The target was a 3'-5' exonuclease domain-containing protein from Brassicaceae.

Target sequence: MFLEVDLGIARIKTTIAKYQKQVDEAIQALMSSSMNRNRLIGLDTIQWQTPSGKSKIALLQLSDGSQCLIVRIVYFYRLPQSLFNFLSFPGFTFVGFGIKDAMASLREEHGLVCKNVLEAGHSGSRSSMLYLVKNELRTMPIPPIHYMPATWCPEDDLTDDLVKLAVSNAHTAFRIRDKLIFYP

Starting minibinder: MSEEEERARDARFFASFDEVFSAVRDGAPPETLRALLAKMRRLAEGSPDLQEIYELMREYVERVIAAS

This is the structural model for those sequences.
């Protein structure tokens, strides 16, 4: 199932994936997109707190200039092989704010490894993201939230605001680095 | 080609993509990897976008072969 998310500067075809086929098809679309000439994919995660108090990844977002995949991790006993293959394929570069920390969590929790990564911000700070969005993309920054409140549960329906935030995090990382490559 | 036929071709291409990746992971010999690449190349015919992905995979596989 997918929907269109309006970020103002772009309208993003978004797949919220709970099943392997949804992930497989969204990855195929990301890989074959004519709008991704630089082979860049924005990557971000959103975490939740388990009942034991441990933080774990709830959402994994992958975005280019026109589309986003949101993987709802809780619905997978084992993540699809296509996701492992895509992240480890050196033909694409995965860009994110604080991407080293996101990759460390993905590796520890799920064994996911990105072959090529690129930091979108300056030292990966939230201030860097907000500054870059305002000054490079010339739009109002959406403050990123990477952790859900303690009352939130990963099986909860995703609100429109949460979906917009999740898409914005990954898409913004893509836009920042795609702009820097395209307009050196 | 119809939209349904394109979707089926794309599905076969990406199945071939995953097959190549698995063979690299499993340490398949160069002749096997090149045969799998040839299959992937044929499945990309008629699609400039898929041909580009094939070229990226070919470059990766050749680096793996050269490093072995």
């Amino acid at each position: 199932m997918f929907l269109e998310v309006d970020l103002g500067i772009a309208r993003i075809k978004t797949t919220i994936a709970k099943y392997q086929k949804q992930v497989d098809e969204a990855i195929q679309a990301l890989m074959s997109s004519s709008m991704n000439r630089n082979r860049l994919i924005g990557l971000d995660t959103i975490q939740w707190q388990t009942p034991s108090g441990k933080s774990k990844i709830a959402l994994l977002q992958l975005s280019d200039g026109s589309q986003c995949l949101i993987v709802r991790i809780v619905y997978f006993y084992r993540l699809p092989q296509s996701l492992f293959n895509f992240l480890s394929f050196p033909g694409f570069t995965f860009v994110g704010f604080g991407i080293k920390d996101a990759m460390a969590s993905l590796r520890e929790e799920h064994g996911l490894v990105c072959k090529n990564v690129l930091e979108a911000g300056h030292s990966g700070s939230r201030s860097s993201m907000l500054y870059l969005v305002k000054n490079e993309l010339r739009t109002m920054p959406i403050p990123p939230i990477h952790y859900m409140p303690a009352t939130w549960c990963p099986e909860d329906d995703l609100t429109d605001d949460l979906v917009k935030l999740a898409v914005s995090n990954a898409h913004t990382a893509f836009r920042i680095r795609d702009k820097l490559i395209f307009y050196p | 080609m119809s939209e349904e036929e394109e979707r089926a071709r794309d599905a076969r291409f990406f199945a071939s993509f995953d097959e190549v990746f698995s063979a690299v992971r499993d340490g398949a010999p160069p002749e096997t990897l090149r045969a799998l690449l040839a299959k992937m190349r044929r499945l990309a015919e008629g699609s400039p976008d898929l041909q580009e992905i094939y070229e990226l995979m070919r470059e990766y596989v050749e680096r793996v072969i050269a490093a072995s």

Every structure and outcome below came from computational prediction, with nothing measured in an assay.

## Mutant 1: F21→Q

Predicted affinity increased with F21→Q, in the binder's first helix. The phenylalanine had rested against target N85, S88 and F89. Glutamine stayed against N85 and formed hydrogen bonds to its backbone and to S88. Elsewhere, binder F17 reached target N85, and binder Y60 gained a hydrogen bond to target K115. A slimmer, more flexible side chain may have suited this partly polar spot better than a rigid ring. This mutant became the working design.

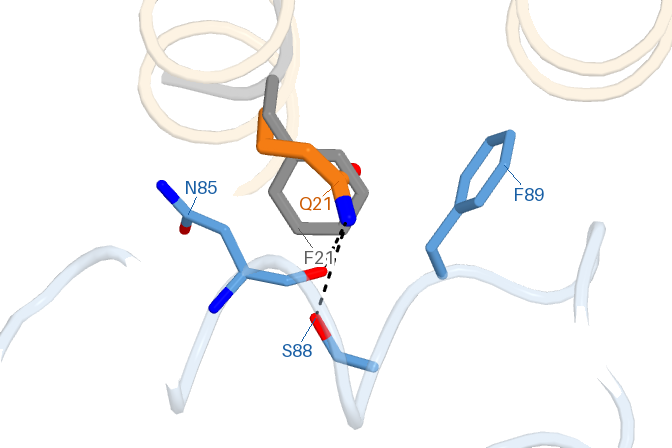
F21→Q beside target N85, S88 and F89, with the old side chain gray, the new one orange and target residues blue. In every panel, a dashed line is a polar contact in that particular model; the text follows the consensus of the predictions, so the two can differ.

## Mutant 2: D18→Y/E52→D/M57→Q/Y60→H

D18→Y/E52→D/M57→Q/Y60→H was predicted to impair binding severely and was discarded. No reliable complex emerged, leaving only the old contacts as clues. Binder D18 had hydrogen-bonded to target N85, and binder E52 had formed a salt bridge with target R39. Binder M57 and Y60 had covered target F89, with the tyrosine also reaching P90 and K115. Added bulk, a shorter acid or poorer hydrophobic cover could each have contributed.

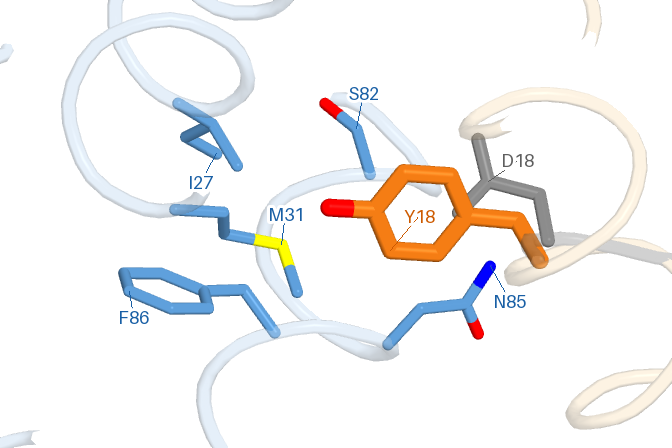
D18→Y laid onto the working design's pose, near target I27, M31, S82, N85 and F86.

## Mutant 3: D18→N

D18→N was expected to enhance affinity greatly and was carried forward. Asparagine kept the aspartate's hydrogen bond to target N85, added a backbone hydrogen bond to that residue and settled against target S82. Further along the helix, binder Q21 met target F89, while binder S22 and R25 gained hydrogen bonds to target N85 and Q81, respectively.

The two side chains are almost the same size, but the neutral amide can donate hydrogen bonds as well as accept them, and it costs less to pull out of water. That probably suited this polar, uncharged patch.

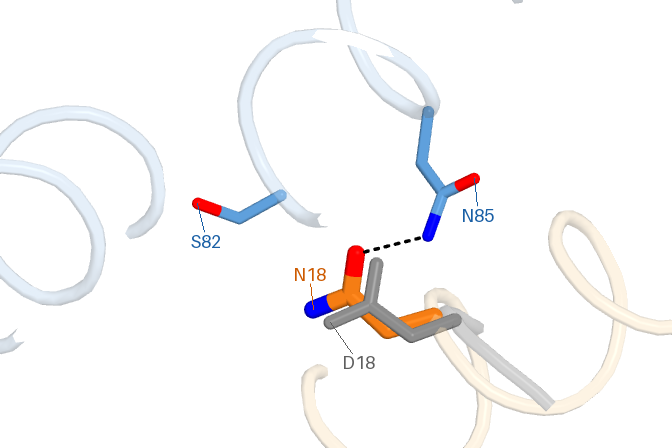
D18→N next to target S82 and N85.

## Mutant 4: Q21→M

Q21→M left predicted affinity about the same, so the working design kept glutamine. Methionine lay against target N85, S88 and F89 without the glutamine's hydrogen bonds. The bonds from binder S22 and R25 also disappeared, as did the arginine's contact with target F84. Nonpolar packing by a similarly flexible chain may have offset those losses.

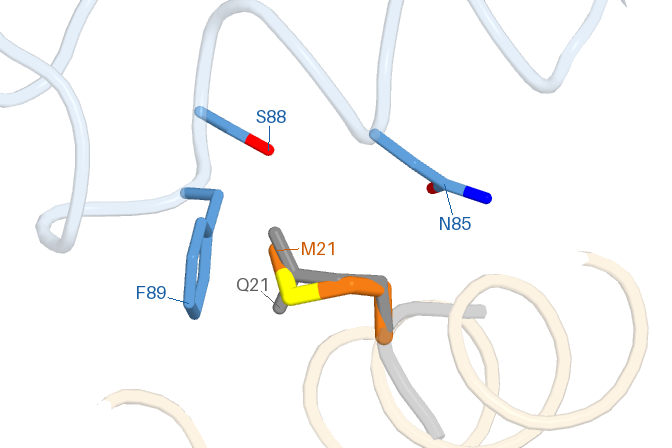
Q21→M with target N85, S88 and F89.

## Mutant 5: S47→D

Predicted affinity decreased sharply with S47→D, and the mutant was set aside. The serine sat in a binder loop with no consistent target contact, and the aspartate version could not be placed confidently on the target. The contacts did not explain this result.

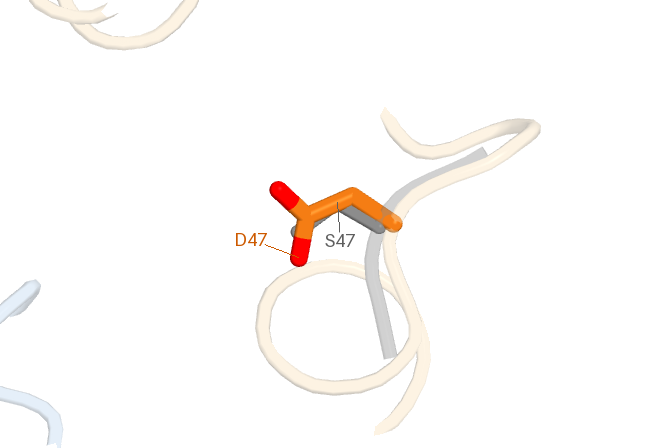
S47→D laid onto the working design's pose, with no target residue close enough to draw.

## Mutant 6: Q21→M/S22→E/L43→A/S47→D

Together, Q21→M/S22→E/L43→A/S47→D were predicted to improve binding, and all four entered the working design. Binder M21 again traded hydrogen bonds for packing across target N85, S88 and F89. Binder E22 preserved the serine's hydrogen bond to target N85 and, being longer, also leaned on target Q81. Binder positions 43, in the second helix, and 47 had no lasting target contact before or after.

Binder F14 left target S32 and picked up D24, I27 and S82. Meanwhile, binder N18 lost its backbone hydrogen bond, and binder R25 lost touch with target F84. The glutamate's reach may have helped, but no mutation could be credited individually. The set included one mutation that had been neutral alone and another that had been very damaging, so their effects apparently depended on context.

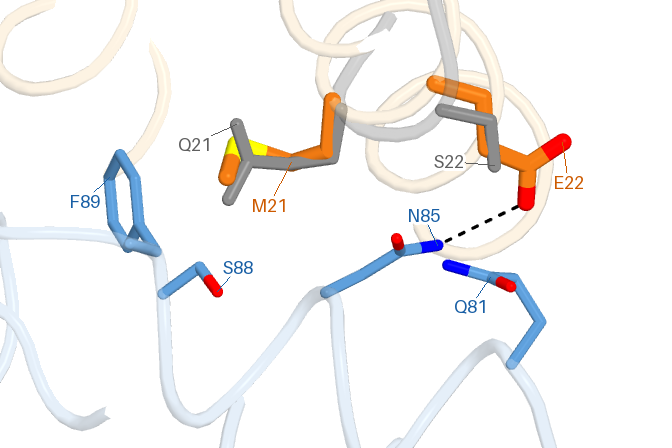
Q21→M/S22→E alongside target Q81, N85, S88 and F89.

## Mutant 7: R63→K

R63→K, in the third helix, made little difference to predicted binding and was not kept. Arginine had only grazed target P90, and lysine made no persistent contact. Exchanging positive side chains at the rim presumably disturbed little.

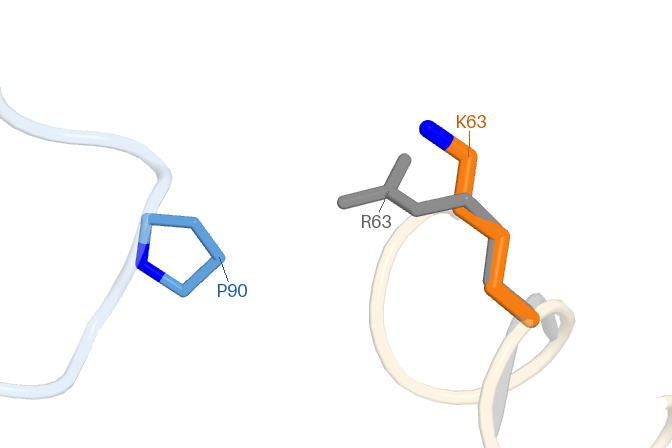
R63→K near target P90.

## Mutant 8: M21→L

M21→L was expected to reduce affinity drastically, so methionine stayed. It had stretched across target N85, S88 and F89, whereas the leucine mutant gave no dependable binding geometry. Both residues are hydrophobic, but leucine is branched and less adaptable. With glutamine matching methionine and phenylalanine trailing glutamine, the likeliest reading was that this position needed a flexible, unbranched chain more than hydrophobicity itself.

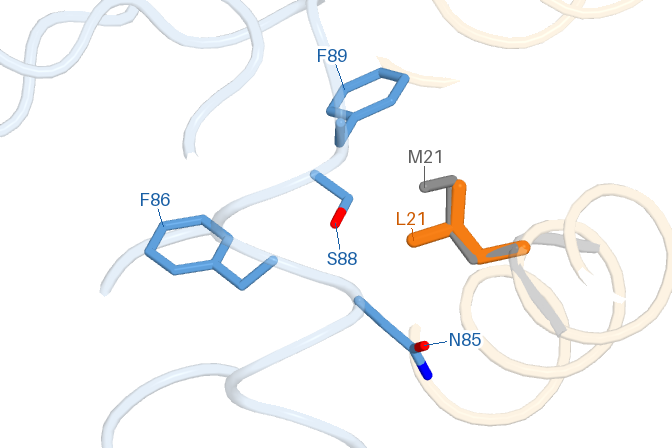
M21→L superimposed on the working design's pose, beside target N85, F86, S88 and F89.

## Mutant 9: F17→L/M21→Y/E22→R/I53→E

With F17→L/M21→Y/E22→R/I53→E, predicted affinity decreased steeply, and the set was dropped. Its placement on the target was uncertain. Previously, binder F17 had nestled among target M31, N85, F86 and F89, and binder I53 had touched target M31, F89 and F92. A smaller side chain and a buried acid would plausibly suit that largely hydrophobic surface poorly. The mutant also restored a ring at binder position 21 and reversed the charge at 22, so the cause could not be singled out.

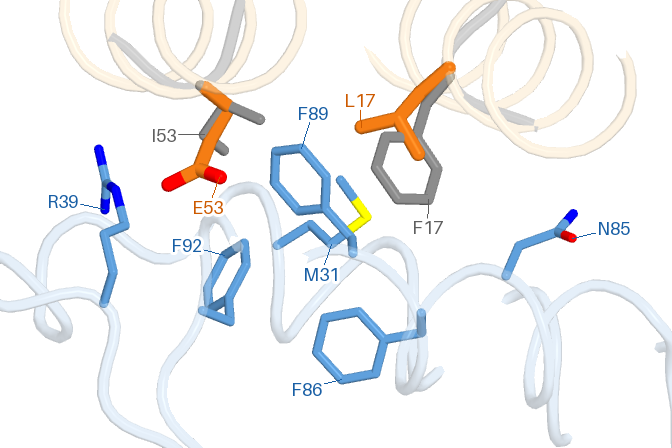
F17→L/I53→E laid onto the working design's pose, with target M31, R39, N85, F86, F89 and F92.

## Mutant 10: F17→L/M21→R/E22→S/R25→K

F17→L/M21→R/E22→S/R25→K was predicted to impair binding heavily and was not adopted. The binder took a different pose, and these positions gave up their contacts around target M31, Q81, N85 and F89. Binder R21 instead formed salt bridges with target D44 and E136 and lay against F97. Binder K25 paired with target D44 and hydrogen-bonded to the backbone of T45. Binder L17 merely brushed target V133, and binder S22 had no stable partner. Attractive as the new salt bridges looked, they apparently could not replace the original interface.

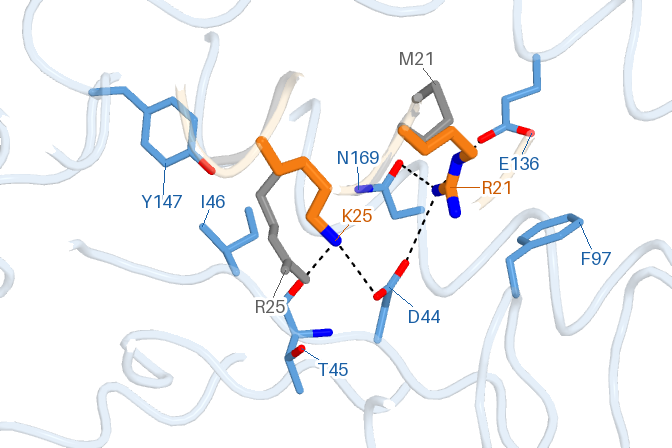
M21→R/R25→K with the old binder laid onto the new pose, among target D44, T45, I46, F97, E136, Y147 and N169.

## Mutant 11: Y60→A

A large decrease in predicted affinity followed Y60→A, and tyrosine was retained. Its ring had rested on target P90, and it had hydrogen-bonded to target K115. Alanine has neither the reach nor a polar side chain, and the mutant yielded no trustworthy complex. Whether the ring or the hydrogen bond mattered more remained open.

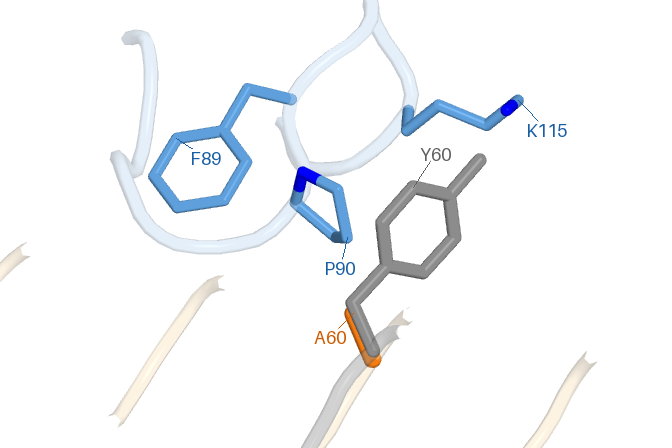
Y60→A overlaid on the working design's pose, near target F89, P90 and K115.

## Mutant 12: F17→K/E22→A/I53→V/M57→K

The combination F17→K/E22→A/I53→V/M57→K was expected to reduce affinity greatly and was rejected. No convincing bound arrangement was found. Binder F17, I53 and M57 had all converged on target F89, so two lysines and a shorter valine probably spoiled that hydrophobic cluster. Alanine also removed the binder side chain that had reached target Q81 and N85, and the individual effects could not be separated.

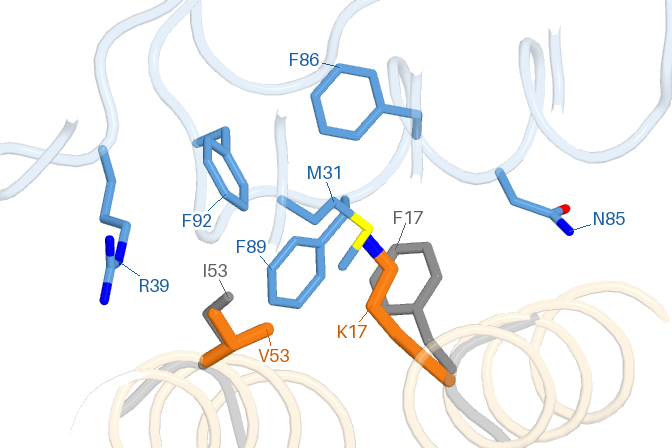
F17→K/I53→V laid onto the working design's pose, with target M31, R39, N85, F86, F89 and F92.

## Mutant 13: L56→I

Predicted affinity held roughly steady with L56→I, which was not carried forward. Leucine had covered target G91, and isoleucine touched both G91 and F89, but binder Y60 lost its hydrogen bond to target K115. The gain and loss may have cancelled out.

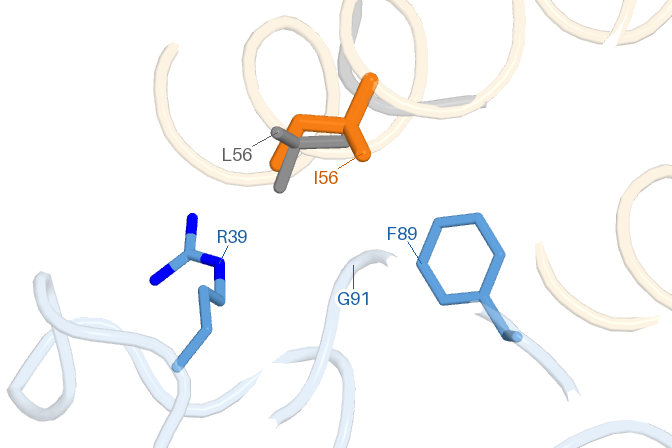
L56→I beside target R39, F89 and G91.

## Mutant 14: F13→L

F13→L had no clear effect on predicted binding, and the working design stayed as it was. Phenylalanine had only skimmed target M31, and leucine made no regular contact. Binder D49 gained contact with target S34, while binder I53 lost touch with target M31 and F89. This peripheral ring seemed dispensable.

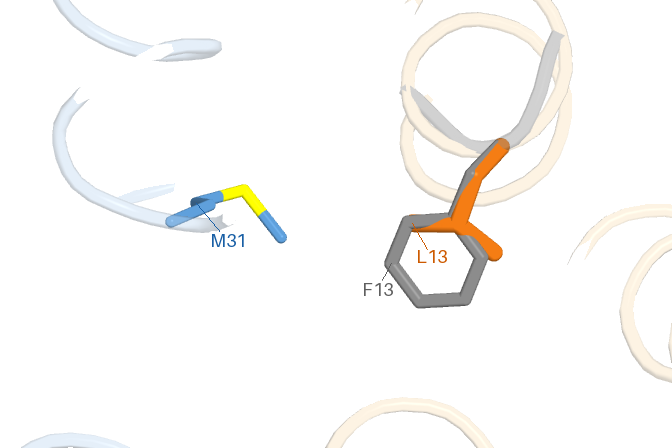
F13→L near target M31.

## Mutant 15: D49→V

With D49→V, expected affinity was essentially unchanged, and aspartate was kept. It had made only glancing contact with target S34 and R39, whereas valine sat against S32 and S34. A nonpolar group probably gained little from meeting small polar residues at the edge of the site.

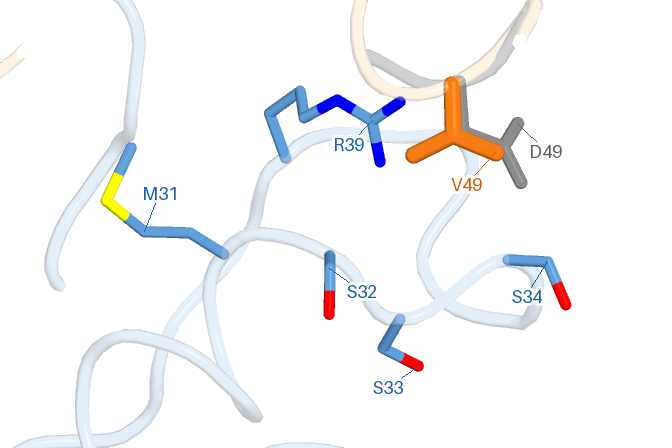
D49→V with target M31, S32, S33, S34 and R39.

## Mutant 16: F17→L

On its own, F17→L was predicted to impair binding severely, so phenylalanine remained. The ring had spanned target M31, N85, F86 and F89, and without it the binder could not be positioned reliably. Leucine likely lacked the breadth and aromatic surface to fill that space. This mutation could have been enough to sink mutants 9 and 10, although their other changes may also have hurt.

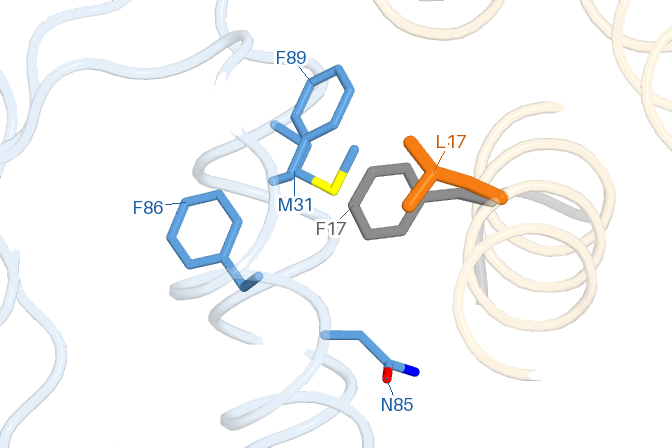
F17→L laid onto the working design's pose, among target M31, N85, F86 and F89.

## What the predictions favored

The best design was mutant 6, with far higher predicted affinity than the starting binder. Relative to that start, it carried D18→N/F21→M/S22→E/L43→A/S47→D.

Final sequence: MSEEEERARDARFFASFNEVMEAVRDGAPPETLRALLAKMRRAAEGDPDLQEIYELMREYVERVIAAS

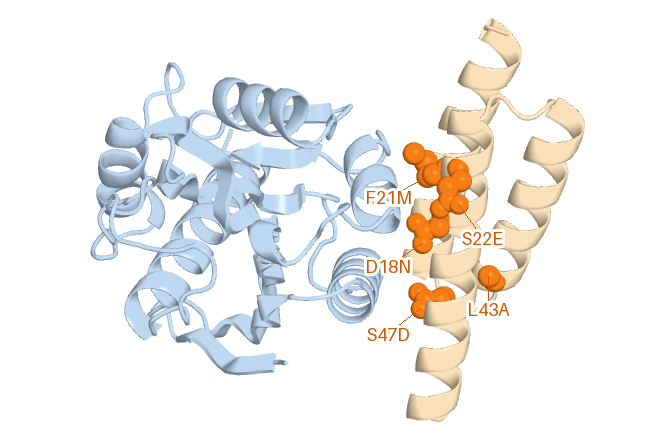
The final complex, with the target pale blue, the binder pale orange and side chains that differ from the start as orange spheres.

The predictions favored a hydrophobic center, with binder F17, I53 and M57 covering the patch formed by target M31, F86, F89 and F92. Single mutations supported keeping the aromatic ring of binder F17, as well as binder Y60 beside target P90 and K115. Evidence for binder I53, M57 and the salt bridge from E52 to target R39 was weaker, since these changed only in combinations. Binder F14 packed broadly but was never varied.

Along target Q81, S82, N85 and S88, the preferred binder offered a neutral amide at 18 and a flexible, unbranched methionine or glutamine at 21, with E22 and R25 supplying further hydrogen bonds. Binder positions 13, 49, 56 and 63 tolerated the substitutions tried without benefiting, while aspartate at 47 was acceptable only in combination. The predictions argued against leucine at 17 or 21, against trimming Y60 to alanine and, more tentatively, against putting charges into the hydrophobic center.